The target is a YHS domain-containing protein from Verrucomicrobiaceae.

Target sequence: MNLPNQFRLLLSLLLALAPVQAEEPANPTCPIMTEDEADVEAKVSYQGHDIFFCCSPCVKQFKKEPDYYVALFQIMKSVPAVQAVKVPGDIHLLEQRFCPFSDKRLVGPASPSVEYKGVKVYFSKPGHLKTWEADPDKYAKEAYAKGLLPQLKGKI

Starting binder, a 64-residue minibinder: FFYYFVYYIIYYFYYYYGVDYKKLQKAMRRFFRKIRRREREGKFGIEDLLDILEDFLFELFDLA

In silico complex, binder last:
């Protein structure tokens, strides 16, 4: 009985059928939805450097204002591939980094916003505006207490 | 469990709308990871569930 040879052939076939280890993203975590793993298929090239996101909505968000987000990524040191890249223009980072209702997702100047006590408050989704408008003082106090709205210092 | 209800919705979208299976698996993994995080933080309510569900649907509908 040639069982050891049959077993070795079966193991070789099983190893050949095992998925080839896919490329790992250079940044293991999505730099916009910072609680999610990056996906090798959700990448965008910036000045010849690849940035990996978790999903298409984060790719779309980045593409609306890529210079802004790369400047922010450099401050946060979240994407090594673009750490040394020269970002064109004068980028003024918002004081606010995260959405008050999705507190691990970054926001930017093109994100949905409202004015509250003379400053802008930004959100990751248009639907958050409706939630905010139902009780702005309540949500501002809650988000400020979490450190999510530093632009409200001295105004609340 | 709520889990099986979500699987039914995902199966429905897969069967009737032809959503990519790999994309569906990734979206499901993220959905449950986000739920577990907010549960660990002690601030999990209906608003949190709806917000996470919306993220899940945005990932799927971005195929269209």
């Amino acid at each position: 009985m040639n069982l050891p040879n049959q077993f070795r052939l079966l193991l070789s076939l099983l190893l050949a059928l095992a998925p080839v280890q896919a490329e790992e993203p250079a940044n293991p975590t999505c730099p916009i939805m910072t609680e999610d793993e990056a996906d090798v298929e959700a990448k965008v090239s910036y000045q010849g450097h690849d940035i990996f996101f978790c999903c298409s909505p984060c790719v779309k968000q980045f593409k609306k204002e890529p210079d802004y987000y790369v400047a922010l990524f450099q401050i946060m040191k979240s994407v090594p591939a673009v750490q040394a890249v020269k970002v064109p223009g004068d980028i003024h980072l918002l004081e606010q980094r995260f959405c008050p209702f999705s507190d691990k997702r970054l926001v930017g100047p093109a994100s949905p916003s409202v004015e509250y006590k003379g400053v802008k408050v930004y959100f990751s989704k248009p639907g958050h505006l409706k939630t905010w408008e139902a009780d702005p003082d309540k949500y501002a106090k809650e988000a400020y207490a979490k450190g999510l709205l530093p632009q409200l210092k001295g105004k609340i | 469990f709520f889990y099986y209800f979500v699987y039914y919705i995902i199966y429905y979208f897969y069967y009737y709308y032809g959503v990519d299976y790999k994309k569906l698996q990734k979206a499901m993994r993220r959905f449950f990871r986000k739920i577990r995080r907010r549960e660990r933080e002690g601030k999990f309510g209906i608003e949190d569930l709806l917000d996470i569900l919306e993220d899940f649907l945005f990932e799927l509908f971005d195929l269209a």

Every structure and outcome below was computed from models of the binding interface, and none was measured.

## Step 1: F2I + R30H

The binder's F2, in helix 1, had no stable contact with the target. R30, in helix 2, rested against the target's D36 and C54 and formed a hydrogen bond to the C54 backbone.

Predicted affinity was essentially unchanged, and the starting design remained the baseline. The shorter H30 touched only D36, and the binder's K34 lost its salt bridge to that residue. However, the binder's K26 took over the bond to C54, and its E59 no longer sat near the like-charged D36. These gains and losses may have cancelled out.

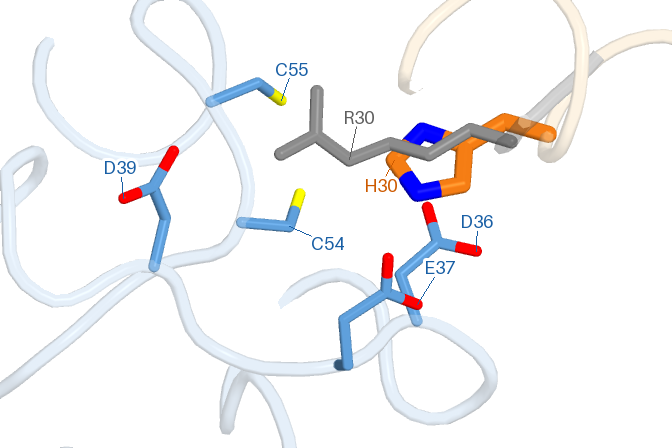
R30H near the target's D36, E37, D39, C54 and C55, with the old side chain in gray, the new one in orange and target residues in blue. Here and below, any dashes link polar atoms that lie close in one sampled model; the text goes by what most predictions agree on, which may be fewer bonds.

## Step 2: K22R + K34R + L50A + F58I

On helix 2, K34 lay against the target's M33 and E35 and formed a salt bridge with D36. On helix 3, F58 only grazed the target's P57. Neither K22 nor L50 had a lasting contact.

Predicted affinity rose, and this variant became the baseline. The binder settled into a shifted pose, with R22 forming a salt bridge to the target's E41 and I58 nestled against P57 and K125. R34 kept the bridge to D36, though it came close to the target's positive R105, and the binder's R37 traded a bridge with D103 for one with D36. A50 made no contact. The added charge pair and the snugger fit at position 58 are both plausible reasons, but their effects could not be separated.

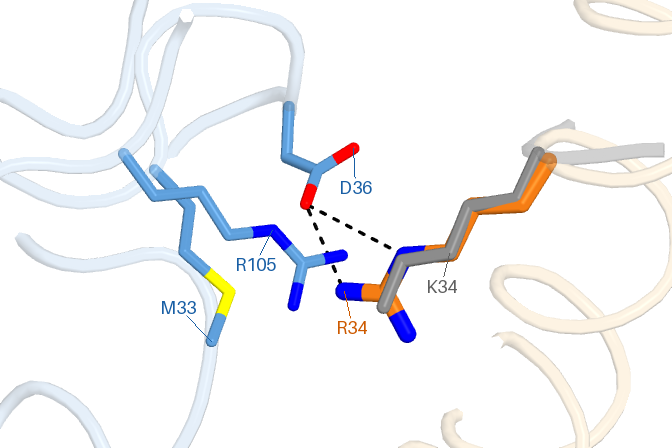
K34R beside the target's M33, D36 and R105, with the earlier binder overlaid on the variant's pose.

## Step 3: Y4E + E41D

Y4, in helix 1, did not engage the target. The binder's own E41, in helix 2, sat near the target's E35, placing negative charges side by side.

The pair was predicted to be helpful and was carried forward. E4 made no contact, and D41 was still close to E35, so the mutated sites offered no clear explanation. Farther away, the binder's D62 exchanged a backbone hydrogen bond to the target's K60 for a salt bridge, which may have contributed.

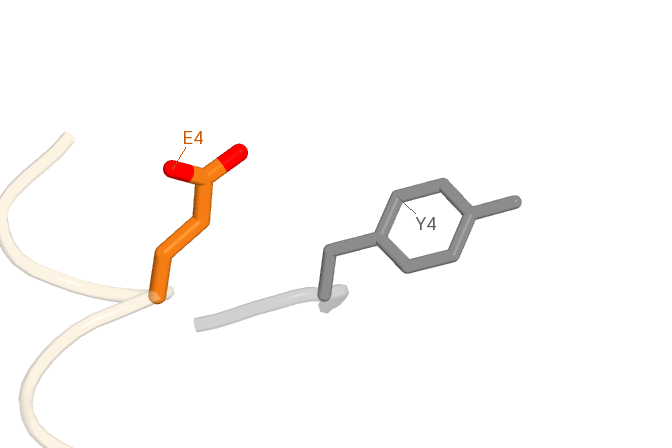
Y4E, with the earlier binder overlaid on the variant's pose and no target residue near enough to show.

## Step 4: D62T

Near the end of helix 3, D62 touched the target's S56 and K60, with a hydrogen bond to the former and a salt bridge to the latter.

Predicted affinity was higher with threonine, which joined the baseline. T62 gave up both polar bonds but fitted against S56, P57 and K60. Threonine has a methyl group that can lie against a proline ring, and it is less costly than aspartate to pull out of water. This patch appeared to value close packing more than a charge pair.

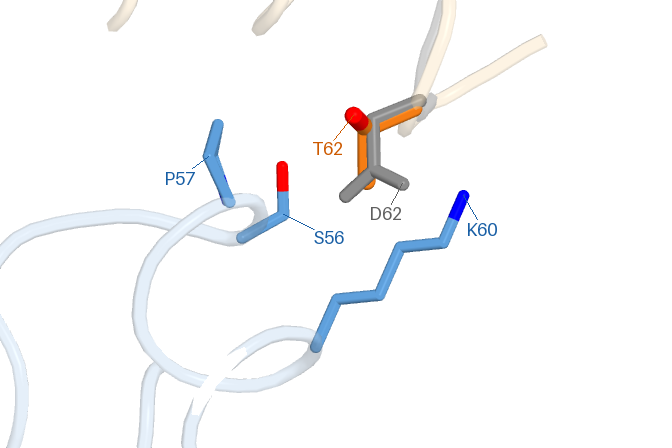
D62T beside the target's S56, P57 and K60, with the earlier binder overlaid on the variant's pose.

## Step 5: D20S

D20 sat in the loop between the binder's first two helices, without a steady partner on the target.

The mutation was predicted to be harmless, but with no gain it was not kept. S20 was just as uninvolved, suggesting that the interface did not depend on this charge.

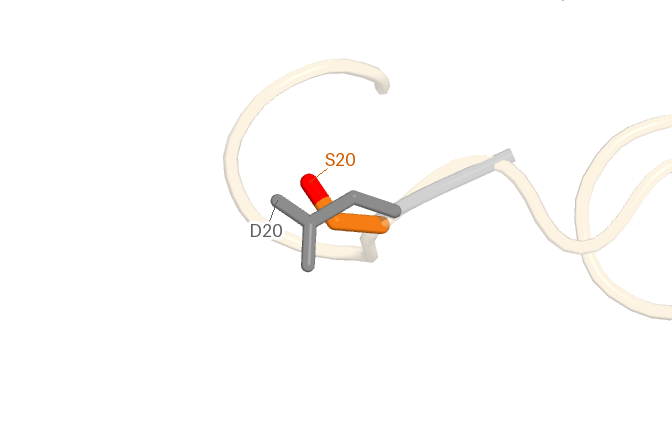
D20S, with no target residue close enough to draw.

## Step 6: E4Y + R22K + R29E + I58D

This step returned positions 4 and 22 to their starting residues, reversed a charge on helix 2 and put an acid on helix 3. In the baseline, R22 paired with the target's E41, and I58 lay against P57 and K125. E4 and R29 had no regular contacts.

Predicted affinity fell sharply, and all four mutations were discarded. The pose moved, K22 made no bridge to the target's E41, and the binder's K26 lost its bridge there too. D58 still touched P57 and gained a salt bridge with K60, but it no longer reached K125. The binder's E54 also lost its hydrogen bond to the backbone of the target's G127. Putting a charge in a hydrophobic spot is a likely cause, although the other mutations could share the blame.

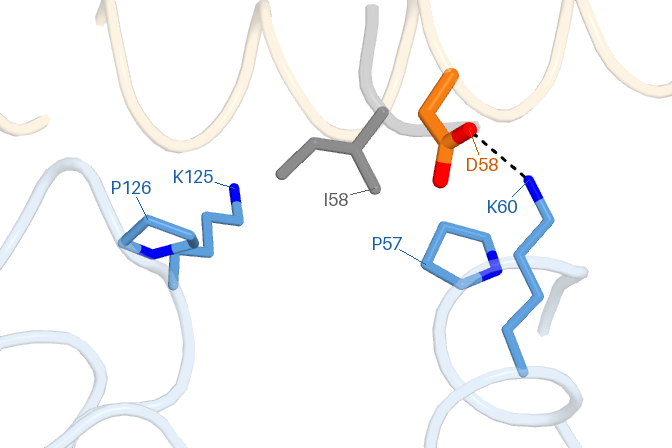
I58D among the target's P57, K60, K125 and P126.

## Step 7: Y16V

Y16 was an aromatic residue in helix 1 with no consistent target contact.

Valine made no real difference to predicted affinity, so the baseline stood. V16 also stayed clear of the target, which probably explains why the smaller side chain was tolerated.

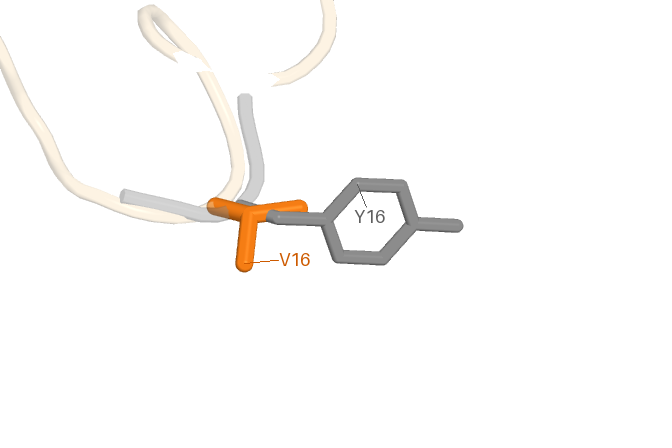
Y16V, with no target residue within drawing range.

## Step 8: R29A + D51N

R29 did not contact the target. D51, on helix 3, held the target's K125 through both a salt bridge and a backbone hydrogen bond, and it also hydrogen-bonded to H128.

The combination was predicted to be very harmful and was dropped. N51 still hydrogen-bonded to K125 and H128, but a neutral amide cannot form a salt bridge. The binder's E54 picked up a bridge to K125 while losing its bond to the G127 backbone, and T62 came away from the target's K60. The missing charge at position 51 seems the likelier cause, since A29 made no contact, but neither mutation was tested alone.

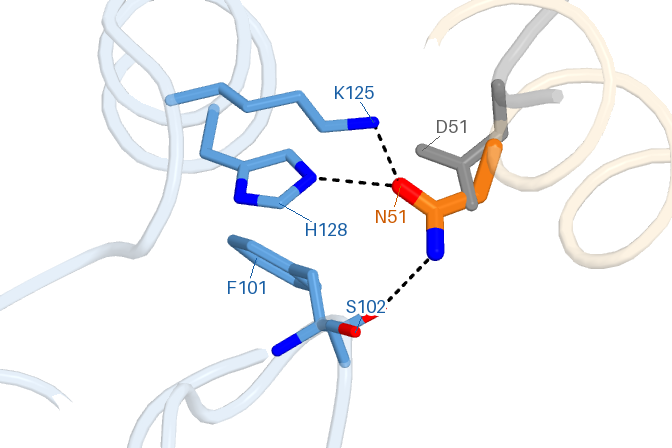
D51N near the target's F101, S102, K125 and H128.

## Step 9: F1N

F1, the binder's first residue, had no lasting contact with the target.

With asparagine there, predicted affinity rose, giving a new baseline. N1 did not touch the target either. The only difference at the interface was a close approach of the binder's D41 to the like-charged target E35, so the contacts did not explain the gain.

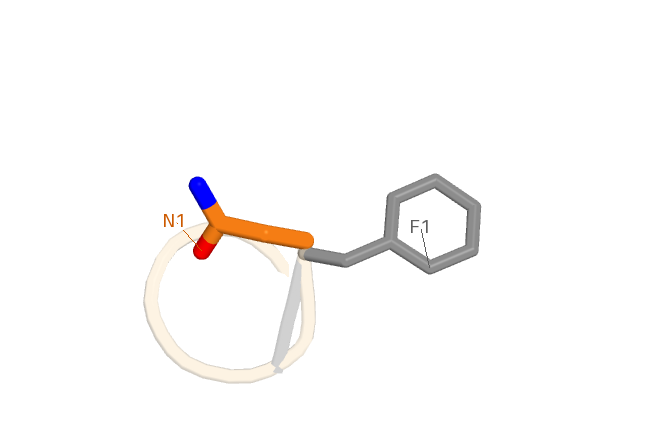
F1N, with no target residue nearby to show.

## Step 10: I58T

The binder's I58 lay against the target's P57 and K125. Threonine is branched in the same way as isoleucine but is smaller and more polar.

Predicted affinity was much lower, and isoleucine stayed. T58 touched only P57, and the pose shifted. The binder's D55 stopped packing against K125, and E54 lost its bond to the G127 backbone. Isoleucine probably suited this site because it could span the proline ring and the lysine's hydrocarbon stem. Phenylalanine, aspartate and threonine had each failed to reach both.

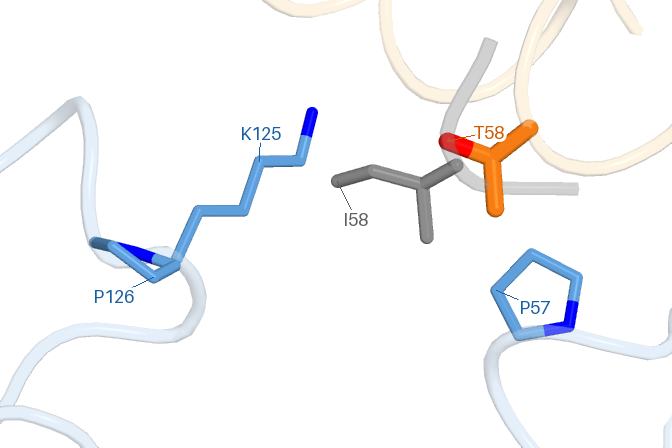
I58T beside the target's P57, K125 and P126.

## Step 11: G45S

G45 lay in the loop joining the binder's helices 2 and 3 and had no stable target contact.

Serine was predicted to be neutral, and the baseline was retained. S45 found no partner, and the loop apparently had room for a small side chain.

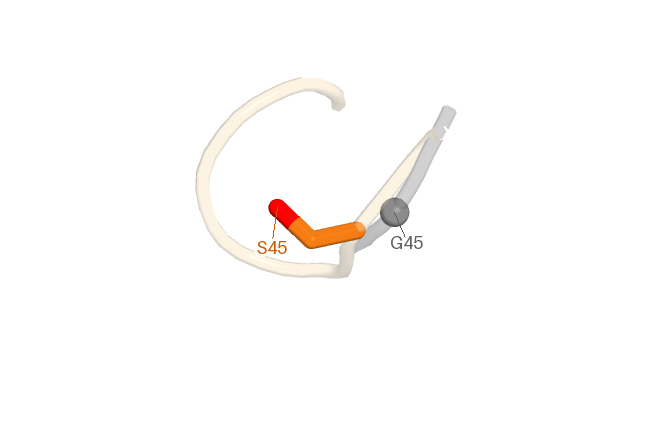
G45S, with no target residue close enough to appear.

## Step 12: I35Y

I35 belonged to helix 2 but did not itself engage the target.

Predicted affinity fell, so the mutation was left behind. Y35 made no contact, and the only interface change, the binder's D41 moving away from the target's E35, did not account for the loss. The bulky ring may have disturbed the binder's own packing, though that is a guess.

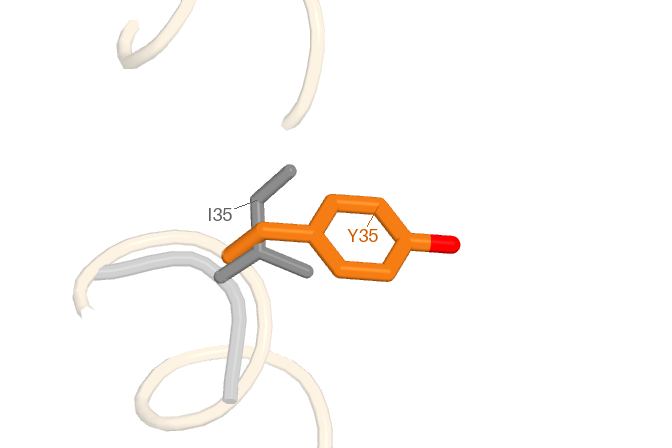
I35Y, with no target residue near enough to draw.

## Step 13: E54Q

On helix 3, E54 leaned on the target's K125 and accepted a hydrogen bond from the G127 backbone. Glutamine has nearly the same shape without the charge.

This mutation was predicted to be strongly harmful and was not adopted. Q54 still lay against K125 and now hydrogen-bonded to it, but the bond to G127 was gone. The binder's D55 also lost its salt bridge with R105, and T62 slipped off P57. A carboxylate is a strong acceptor for a backbone NH, and an amide was probably a poor substitute in these positively charged surroundings.

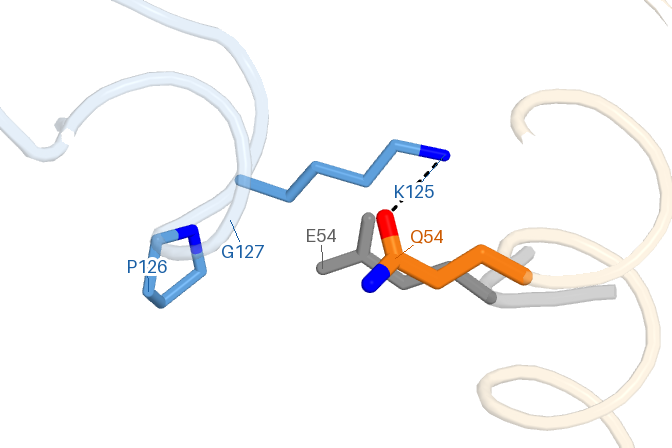
E54Q next to the target's K125, P126 and G127.

## Step 14: D55N

The neighboring D55 formed salt bridges with the target's R105 and K125 and also rested against K125.

Predicted affinity fell steeply, and the baseline kept its aspartate. The variant could not be placed reliably on the target, so its contacts were unknown. Because asparagine is almost the same size, the likely cause was the loss of a negative charge shared by two positive partners.

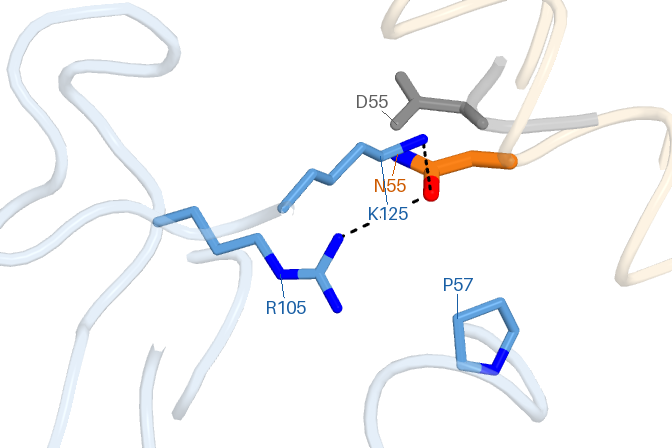
D55N with the target's P57, R105 and K125.

## Step 15: Y11K

Y11, midway along helix 1, had no steady partner on the target.

Predicted affinity held about level, and the mutation was not carried forward. K11 formed no salt bridge or other contact, consistent with helix 1 lying outside the interface.

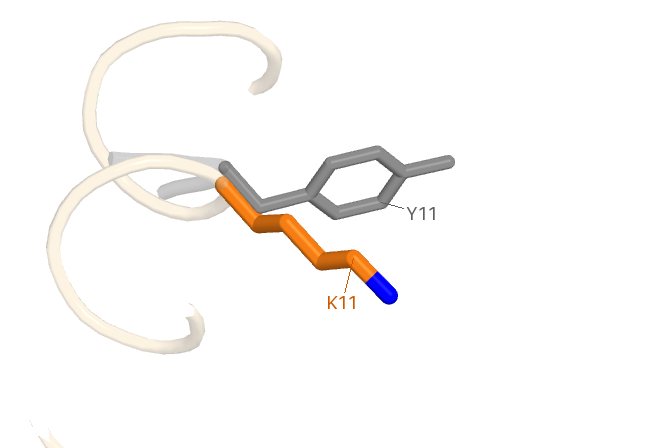
Y11K, with no target residue in range to show.

## Step 16: D51E + E54Y + E59P + L63R

All four mutations lay on helix 3. D51 bonded to the target's K125 and H128, E54 engaged K125 and the G127 backbone, E59 rested on P57, and L63 just brushed S56.

Predicted affinity was far lower, and the baseline was unchanged. No trustworthy binding pose emerged. Glutamate lengthened the acid at position 51, tyrosine removed the charge at 54, proline probably disrupted the helix at 59, and arginine added a bulky positive group at 63. Any of these could have contributed.

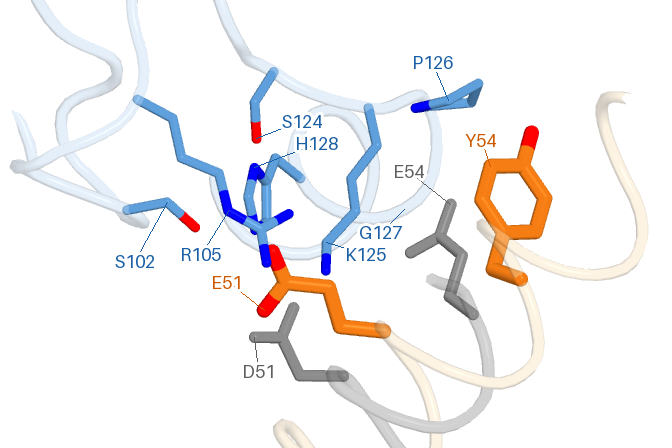
E54Y and D51E near the target's S102, R105, S124, K125, P126, G127 and H128, with the variant overlaid on the earlier design's pose.

## What this target wants

The best design was the baseline reached in step 9, carrying F1N + Y4E + K22R + K34R + E41D + L50A + F58I + D62T. Its interface was modelled with confidence, and its predicted affinity was far higher than that of the starting binder.

Final sequence: NFYEFVYYIIYYFYYYYGVDYRKLQKAMRRFFRRIRRRERDGKFGIEDLADILEDFLIELFTLA

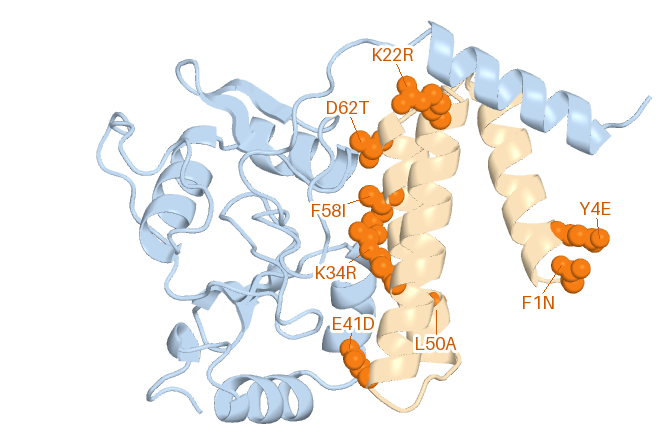
The whole final complex, with the target in pale blue, the binder in pale orange and side chains that differ from the start as orange spheres.

The predictions favor a binder that meets two oppositely charged patches with two helices. On helix 2, the binder's R22, K26, R34 and R37 supplied positive charges to the target's acidic loop residues E35, D36, D39 and E41, while R30 bonded to the C54 backbone. None of these binder residues was changed alone, so their individual importance is uncertain.

The evidence was clearer on helix 3, where the predictions favor acids at positions 51, 54 and 55, facing the target's R105, K125, G127 and H128. Further along, they favor compact, uncharged side chains around the target's P57: hydrophobic isoleucine at 58, which also reached K125, and threonine at 62. Helix 1 and the loops tolerated several mutations, although positions outside the interface, such as 1 and 35, sometimes mattered.

The models argue against a polar residue at 58, a bulky aromatic at 35 and, less conclusively, proline within helix 3. Above all, they argue against neutralizing the acids facing K125, even with amides of nearly the same shape.